# Side-chain swaps at an antibody interface with GloC

The starting design was an antibody Fv that sat on the C-terminal stretch and neighbouring helices of hydroxyacylglutathione hydrolase GloC, from Candidatus Acetothermia bacterium.

Target sequence: MVFQVLETPGHTPGSVTFKSGGMLFTGDTLFAGSCGRTDFPGGDWRAMLASLKRLYELPGEFKVYPGHEWTTTLGDERRTNCFMRQALDEA

Starting design: VH: EVQLQQSGTVLARPGTSVKMSCKASGYTFTKHLIHWVKQRPGQGLEWIGSIIPRYDDTNYKQKFKGKAKLTAVTSASTAYMEVNSLTNEDSAVYYCTRFGQFKGFAYWGQGTLVTVSA VL: DIQMTQTTSSLSASLGDRVTIGCRASQDVSKFVNWYQQKPDGAVRLLIYYANKLHSGVPSRFSGSGSGTHFSLTISNLEQEDIGTYFCHQMYRYPTTFGSGTKLEIK

Here is the predicted structure of the unmutated complex.
């Protein structure tokens, strides 16, 4: 199985998302209806929004596996995730 | 400067539809969401839904699904909202608004008054 | 849905007063609360975002505080132009929701 690594900083500067086939392993970046906290040392809200935008813009549909909590789909999060949709307001 | 210019007052009969507009200027239309907010007379603000014009991607508060339809014409930098099957409960001022750079709704249209009467 | 509750529907105060408007969320919304002013003519403007950040061009006599479920807006040194209705707003979960508003009048 081959994983593509996407840099998705925000929760930490080194946060990544693994992409394989129709799956995304989003760690502490994207959760169902939420995103990772950015108020700990090394967190960065602007970086989180840029990362969420990068995930939104991925072509196609993906099953999303966060670091913990419920699974979801990228299609559902594009439509309903408040933080992901706000990330499309470019600075 | 960012401006959202809304269409004028509408007087409508019950059971009809209304389509109102929100023309954007002062920014790149496809780079920002447009949100719509309802205010009935003497009442507070209620979020209806939003559209991402670049992707024609909409979401709605549940009570407005099937009642309101959000669209955008990117070549005209204009967002639209159509409200169907009008009743007295649809009489309200409708605002379009835009989120501002990691902030709340920083830019508001002037509102469109819709009055539904028999 | 997350309810935003402003228990005070109206306030009457004098010029120069300090007033505080409260807002409670039905569940934790972190600091994702904004405050708006609606003038009597219907015009709406953003005052505070992210619970306590002052929006550009808003006088520094406006301030916000809170996190989680309890939030407040404070207006120091009340001026005539501050007449209007004030709304809190959570932008943490869809549907994004507003408080019912607090109408501010000058005695």
């Amino acid at each position: 199985m081959v994983f593509q690594v996407l840099e998705t900083p925000g929760h930490t500067p080194g946060s990544v998302t693994f992409k394989s086939g129709g799956m995304l392993f989003t760690g502490d970046t994207l959760f169902a209806g939420s995103c990772g906290r950015t108020d700990f040392p090394g967190g960065d809200w602007r970086a989180m929004l840029a990362s969420l935008k990068r995930l939104y813009e991925l072509p196609g549909e993906f099953k999303v596996y966060p670091g913990h909590e419920w699974t979801t789909t990228l299609g559902d999060e594009r439509r309903t995730n408040c933080f992901m949709r706000q990330a499309l307001d470019e600075a | 400067e960012v401006q959202l210019q809304q269409s004028g007052t509408v007087l409508a009969r019950p059971g009809t539809s209304v389509k109102m507009s929100c023309k954007a200027s002062g920014y790149t239309f496809t780079k920002h969401l447009i949100h719509w907010v309802k205010q009935r007379p003497g009442q507070g603000l209620e979020w209806i839904g939003s559209i991402i014009p670049r992707y024609d991607d909409t979401n709605y508060k549940q009570k407005f699904k099937g009642k309101a339809k959000l669209t955008a014409v990117t070549s005209a930098s204009t967002a639209y909202m159509e409200v169907n099957s009008l009743t007295n409960e649809d009489s309200a001022v409708y605002y379009c608004t835009r989120f501002g750079q990691f902030k709340g709704f920083a830019y508001w249209g002037q509102g469109t008054l819709v009055t539904v009467s028999a | 849905d997350i309810q935003m509750t402003q228990t005070t529907s109206s306030l009457s105060a004098s010029l120069g007063d300090r007033v505080t408007i409260g807002c409670r969320a039905s569940q934790d919304v972190s600091k994702f609360v904004n405050w708006y002013q609606q003038k009597p003519d219907g015009a709406v403007r953003l005052l505070i975002y992210y619970a306590n950040k002052l929006h550009s061009g808003v006088p520094s006599r406006f301030s916000g505080s809170g996190s989680g479920t309890h939030f407040s807006l404070t207006i120091s040194n009340l001026e005539q132009e501050d007449i209007g209705t004030y709304f809190c707003h959570q932008m943490y979960r869809y549907p994004t929701t507003f408080g019912s508003g607090t109408k501010l009048e000058i005695k």

Numbering runs sequentially along each chain, not by an antibody scheme. Binder residues are marked heavy or light, and the rest are the target's. CDR-H2 surrounded Arg85 and Tyr56, CDR-H1 met the acidic tail at Asp89 and Glu90, and CDR-H3 reached Ala91, Arg46 and Leu49. The light chain covered Trp45 and Phe83. All structures and binding changes here came from computation, not experiment.

Each variant was built on the best design so far, called the template.

## The Arg85 site and its flanks

The first variant put glutamine in place of heavy Ser50, glutamate in place of heavy Asp57 and asparagine in place of light Arg93. The serine had hydrogen-bonded to Arg85, the aspartate to Tyr56 and Arg85, and the arginine to the Gly33 backbone. The predicted effect was much weaker binding. No reliable pose emerged. Longer side chains may have crowded Arg85, but no single swap could be blamed.

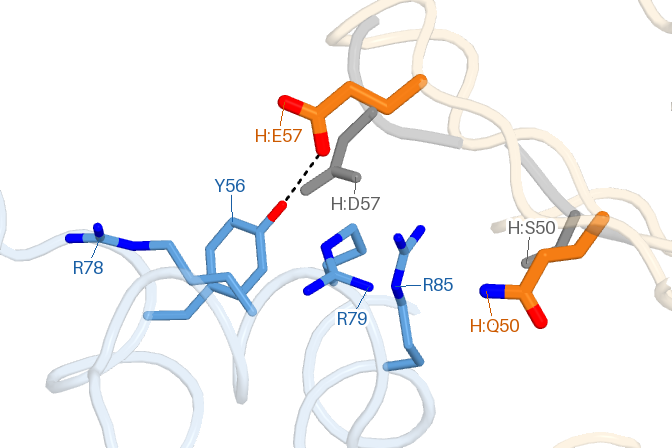
Glutamate in place of heavy Asp57 and glutamine in place of heavy Ser50 near Tyr56 and Arg85, with old side chains gray, new ones orange and target residues blue. Only one of the repeated predictions is pictured each time, with dashes for its possible hydrogen bonds; the description keeps to bonds found in a majority of the models.

Next came leucine in place of heavy Gln101, which had rested against Ala91. Relative to the template, this made a poorer predicted binder. The leucine added contacts with Leu49 and Asp89, but heavy His32 lost its hydrogen bond to the Glu90 backbone. The loop as it stood may have accommodated leucine only at a cost elsewhere.

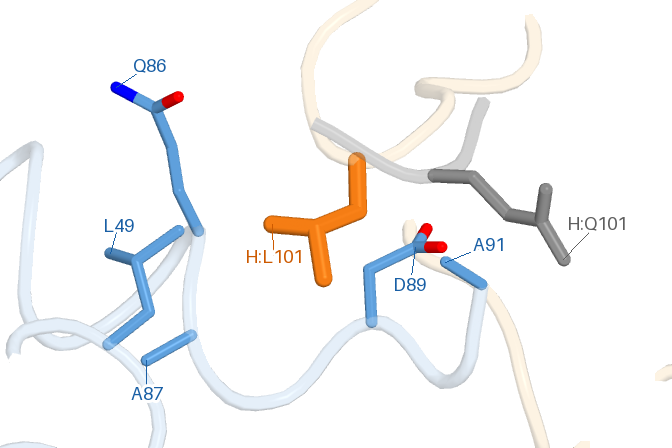
Leucine in place of heavy Gln101, with target Leu49, Asp89 and Ala91.

Aspartate was tried in place of heavy Ser50, a hydrogen-bond partner of Arg85. It helped modelled binding and joined the template. The hydrogen bond became a salt bridge, suggesting that a short, negatively charged side chain suited the nearby guanidinium group.

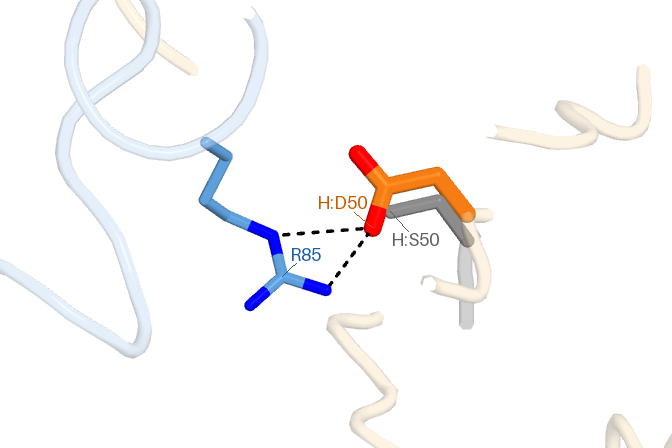
Aspartate in place of heavy Ser50, with target Arg85.

Serine then returned in place of heavy Asp50, Arg85's new partner, alongside leucine in place of light Phe32, which lay against Trp45 and Phe83. The expected effect was weaker binding. Leucine kept both aromatic neighbours, whereas serine hardly reached Arg85. The lost salt bridge was the likelier cause, though the leucine was never tested alone.

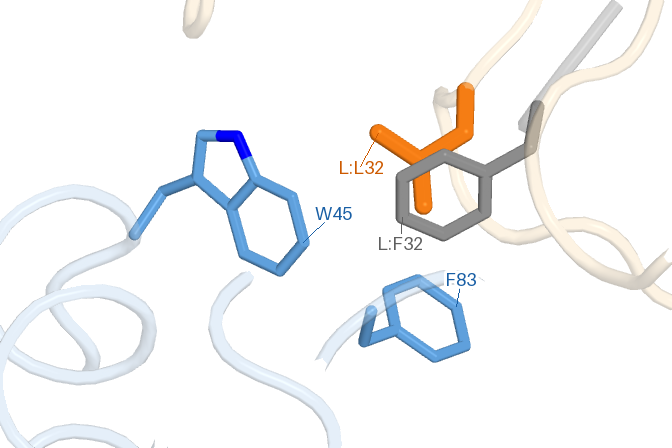
Leucine in place of light Phe32, with target Trp45 and Phe83.

## The Trp45 helix and the acidic tail

Glutamine in place of heavy Phe102 was paired with asparagine in place of light Tyr94. The phenylalanine had touched Trp45, Arg46 and Leu49, and the tyrosine Thr80, Cys82 and Arg85. The pair made a better predicted binder, and both were carried forward. Glutamine retained only Leu49 and asparagine only Thr80, so the contacts neither explained the gain nor showed which swap mattered.

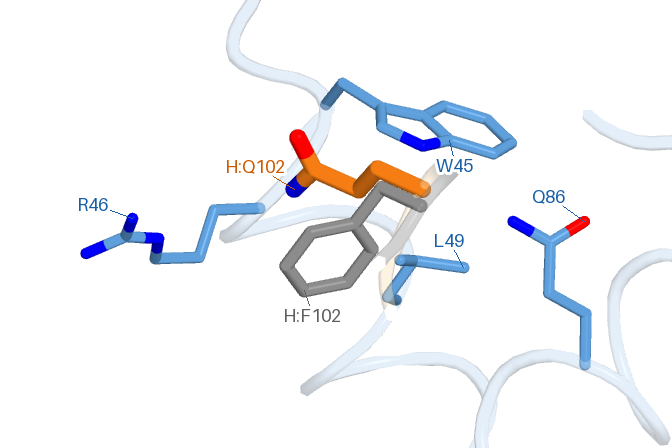
Glutamine in place of heavy Phe102, with target Trp45, Arg46 and Leu49.

Binding was computed for arginine in place of heavy Lys31, which lay against Glu90 and shared a backbone hydrogen bond with it. The swap neither helped nor hurt appreciably, so lysine stayed. Arginine kept those contacts and added a salt bridge to Glu90, perhaps worth little in competition with water.

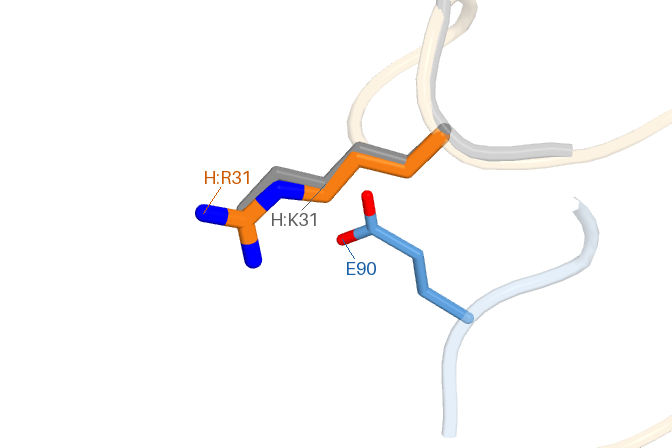
Arginine in place of heavy Lys31, with target Glu90.

Valine went in place of heavy Gly100, which had no consistent target contact. Predicted binding was about as strong as before, and the template stood. Valine only grazed Asp89, and new contacts elsewhere, including a salt bridge from heavy Arg54 to Glu90, brought no evident benefit. The position apparently had room for a branched side chain.

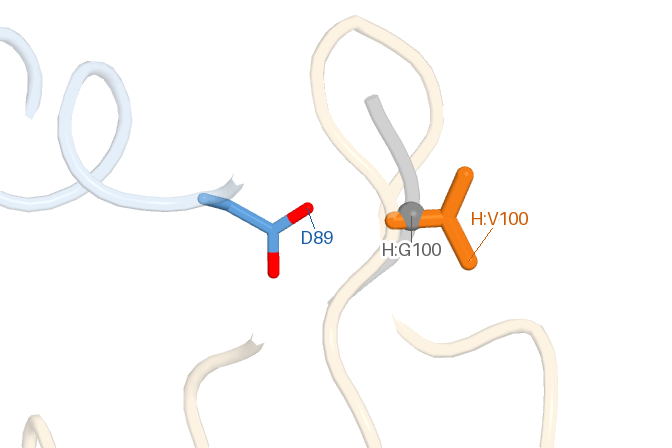
Valine in place of heavy Gly100, with target Asp89.

## Along the stretch from Cys82 to Ala91

Another variant had glycine in place of heavy Asp50, the acid paired with Arg85. Relative to the template, it was a far poorer binder in the model and had no dependable pose. Glycine offers neither aspartate's charge nor serine's hydroxyl, and its flexibility may also have loosened the base of CDR-H2.

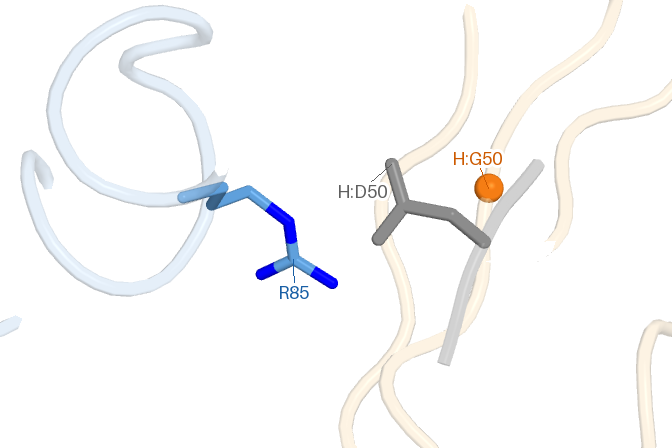
Glycine in place of heavy Asp50, with target Arg85.

Arginine in place of heavy Lys31, beside Glu90, was combined with leucine in place of heavy Gln101, beside Ala91. This hurt predicted binding. Arginine again bridged to Glu90, but leucine only brushed Gln86 and Asp89, and heavy Gln102 lost Leu49. Since the arginine alone had been neutral, suspicion fell on how leucine fitted this loop.

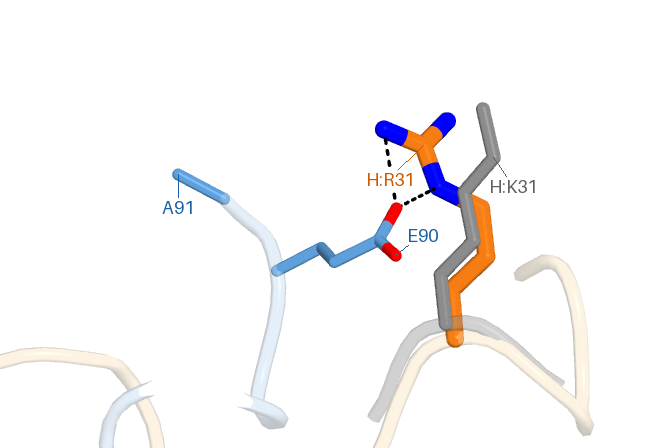
Arginine in place of heavy Lys31, with target Glu90 and Ala91.

In CDR-L3, valine went in place of light Met91, which by then only skimmed Cys82 and Phe83. Binding was expected to be neither stronger nor weaker, and methionine stayed. Valine made the same marginal contacts, so probably neither side chain contributed much.

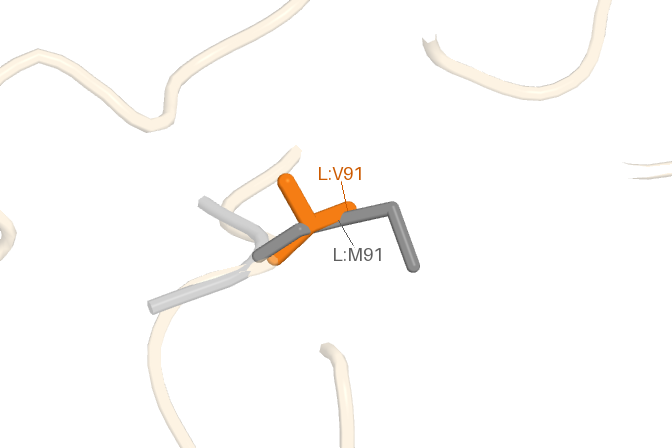
Valine in place of light Met91, with no target residue close enough to draw.

The next variant carried asparagine in place of heavy Leu33, leucine in place of heavy Tyr55 and tyrosine in place of heavy Phe99. Heavy Leu33 had touched Arg85, Leu88 and Asp89, and heavy Phe99 had touched Gln86 and Asp89. Heavy Tyr55 had covered Tyr56 and Leu88 while hydrogen-bonding to Glu57. The swaps made a much poorer predicted binder. New hydrogen bonds formed to Gln86 and the Arg85 backbone, but heavy positions 33 and 55 both let go of Leu88, and the tyrosine's bond to Glu57 vanished. Uncovering hydrophobic Leu88 was a plausible cost.

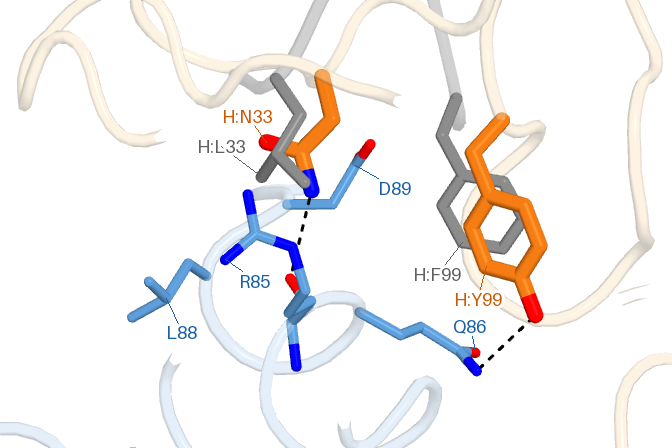
Asparagine in place of heavy Leu33 and tyrosine in place of heavy Phe99, with target Arg85, Gln86, Leu88 and Asp89.

Arginine in place of heavy His32 came with histidine in place of heavy Gln101 and tyrosine in place of heavy Gln102. The old histidine had hydrogen-bonded to Asp89 and touched Glu90, while the glutamines met Ala91 and Leu49 respectively. The combination badly hurt computed binding. Tyrosine gained Trp45 and Arg46, and the new histidine kept Ala91, but arginine hydrogen-bonded to the Glu90 backbone instead of Asp89, and heavy Phe99 lost Asp89. The combined bulk may have displaced the tail.

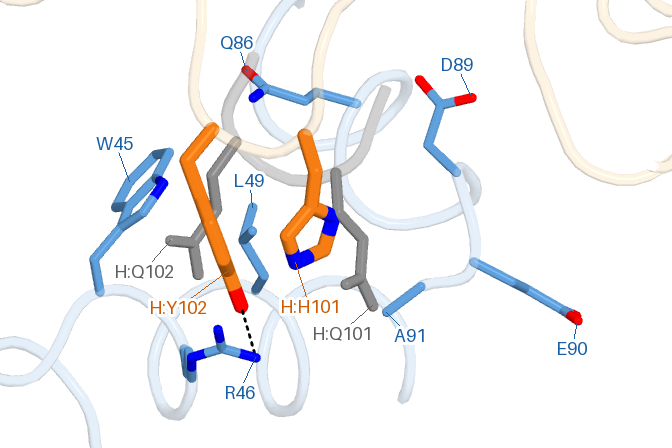
Tyrosine in place of heavy Gln102 and histidine in place of heavy Gln101, with target Trp45, Arg46, Leu49 and Ala91.

## CDR-H2 against Tyr56 and Arg85

Glutamine went in place of heavy Asp50, the Arg85 partner, and valine in place of heavy Ile52, which nestled against Tyr56, Arg85 and Leu88. The predicted effect was far weaker binding, with a pose too uncertain to read contacts from. Both variants with glutamine at heavy 50 had ended this way, hinting at a poor fit, although both carried other swaps.

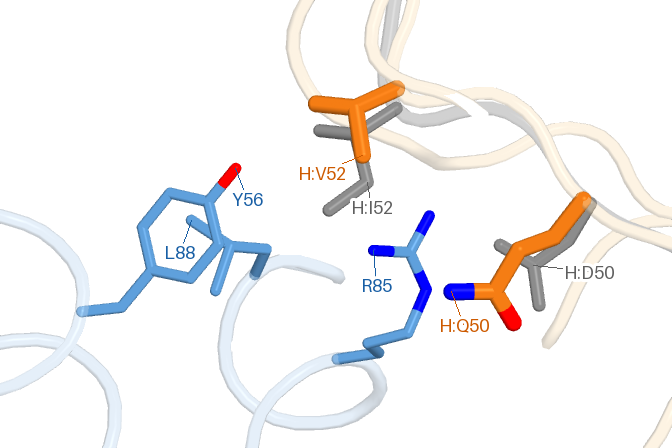
Valine in place of heavy Ile52 and glutamine in place of heavy Asp50, laid onto the earlier design's pose with target Tyr56, Arg85 and Leu88.

Tryptophan was tried in place of heavy Asp57, which hydrogen-bonded to Tyr56 and formed a salt bridge with Arg85. It made a much poorer modelled binder than the template. The ring leaned on Tyr56 and the backbone bond to Arg85 survived, but both carboxylate interactions disappeared, as did some neighbouring packing on Tyr56 and Leu88. Lost charge and added bulk probably both mattered.

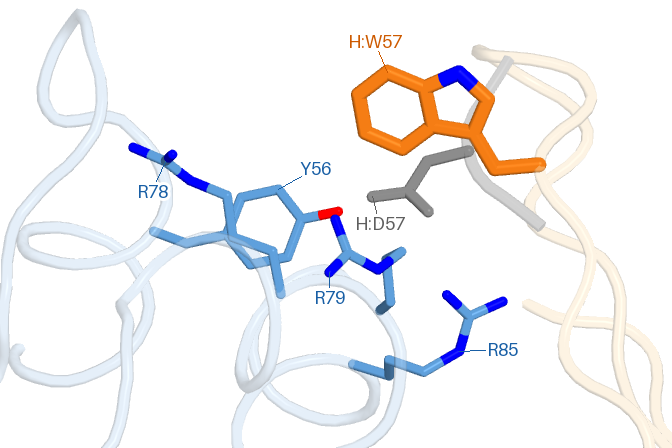
Tryptophan in place of heavy Asp57, with target Tyr56, Arg78, Arg79 and Arg85.

## CDR-H3 between the helices and the tail

Binding was modelled for tyrosine alone in place of heavy Phe99, which rested on Gln86 and Asp89. It made no clear difference and was not kept. The ring held both contacts and added a hydrogen bond to Gln86, which may merely have repaid the cost of desolvating the hydroxyl. This suggested that the earlier loss with this tyrosine owed more to the swaps at heavy 33 and 55.

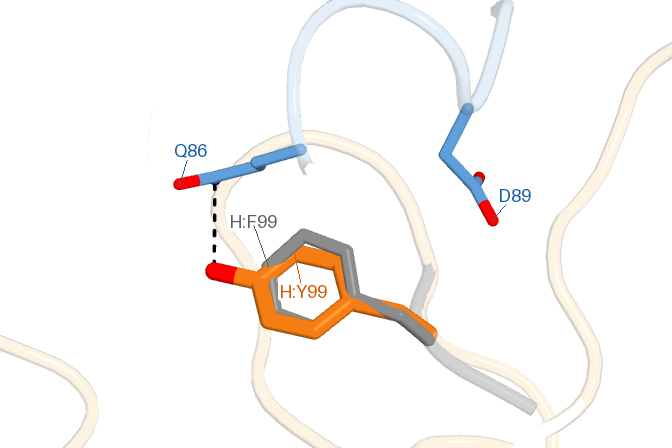
Tyrosine in place of heavy Phe99, with target Gln86 and Asp89.

Phenylalanine in place of heavy Asp57 was combined with phenylalanine in place of heavy Gln101 and glycine in place of heavy Gln102. The aspartate had held Tyr56 and Arg85, and the glutamines Ala91 and Leu49. The expected effect was far weaker binding. Heavy Phe101 spread across Arg46, Leu49, Glu90 and Ala91, and the glycine backbone bonded to Trp45, but heavy Phe57 scarcely met Tyr56 or Arg85. Extra CDR-H3 contact apparently could not offset the missing acid.

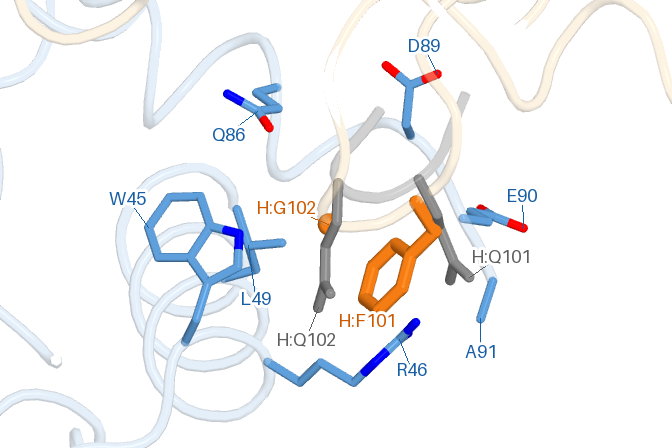
Glycine in place of heavy Gln102 and phenylalanine in place of heavy Gln101, with target Trp45, Arg46, Leu49, Glu90 and Ala91.

Glycine in place of heavy Phe99 came with valine in place of heavy Gly100 and leucine in place of heavy Gln101. The phenylalanine had touched Gln86 and Asp89, the glycine nothing consistently, and the glutamine Ala91. Together they made a better predicted binder, which became the template. Valine met Ala91, while leucine settled against Leu49, Ala87, Asp89 and Glu90 and formed a backbone-to-backbone hydrogen bond with Glu90. Heavy Lys31 gained a salt bridge to Glu90 and heavy Gln102 a hydrogen bond to Arg46, although heavy His32 lost Asp89 and the new glycine hardly reached it. Removing the ring and moving the glycine may have let the loop seat a previously unfavorable leucine, but no variant isolated that step.

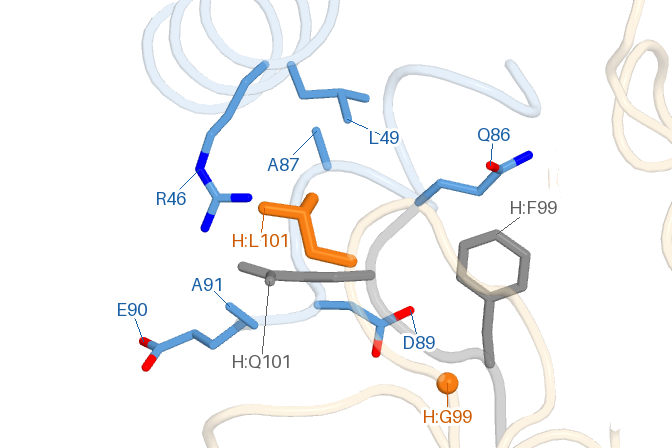
Leucine in place of heavy Gln101 and glycine in place of heavy Phe99, with target Leu49, Ala87, Asp89, Glu90 and Ala91.

## The interface as a whole

That variant was the best overall, with a confidently modelled interface and far better predicted binding than the start. It carried heavy Asp50, Gly99, Val100, Leu101 and Gln102, plus light Asn94.

Final design: VH: EVQLQQSGTVLARPGTSVKMSCKASGYTFTKHLIHWVKQRPGQGLEWIGDIIPRYDDTNYKQKFKGKAKLTAVTSASTAYMEVNSLTNEDSAVYYCTRGVLQKGFAYWGQGTLVTVSA VL: DIQMTQTTSSLSASLGDRVTIGCRASQDVSKFVNWYQQKPDGAVRLLIYYANKLHSGVPSRFSGSGSGTHFSLTISNLEQEDIGTYFCHQMYRNPTTFGSGTKLEIK

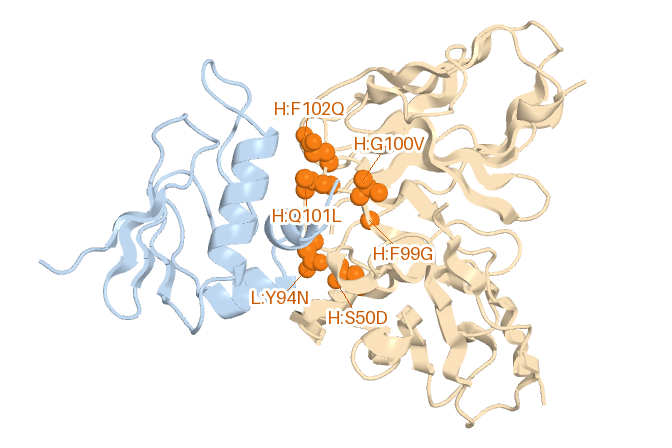
The whole final complex, with the target pale blue, the binder pale orange and side chains that differ from the start as orange spheres.

Above all, the predictions favored short acids at heavy 50 and 57, both paired with Arg85. Around them, they favored keeping the hydrophobic cover of heavy Leu33, Ile52 and Tyr55 over Leu88 and Tyr56. At the tail, where heavy Lys31 held Glu90, they favored glycine, valine and leucine at heavy 99 to 101 as a unit. Amides at heavy 102 and light 94 were preferred, as a pair, to the original aromatics, while light Phe32 and Tyr92 stayed on the Trp45 and Phe83 patch.

The predictions argued against removing either acid, putting a large ring at heavy 57, uncovering Leu88, or introducing heavy Leu101 without its neighbouring swaps. Extra polar contacts from arginine at heavy 31 or tyrosine at heavy 99 brought no predicted gain.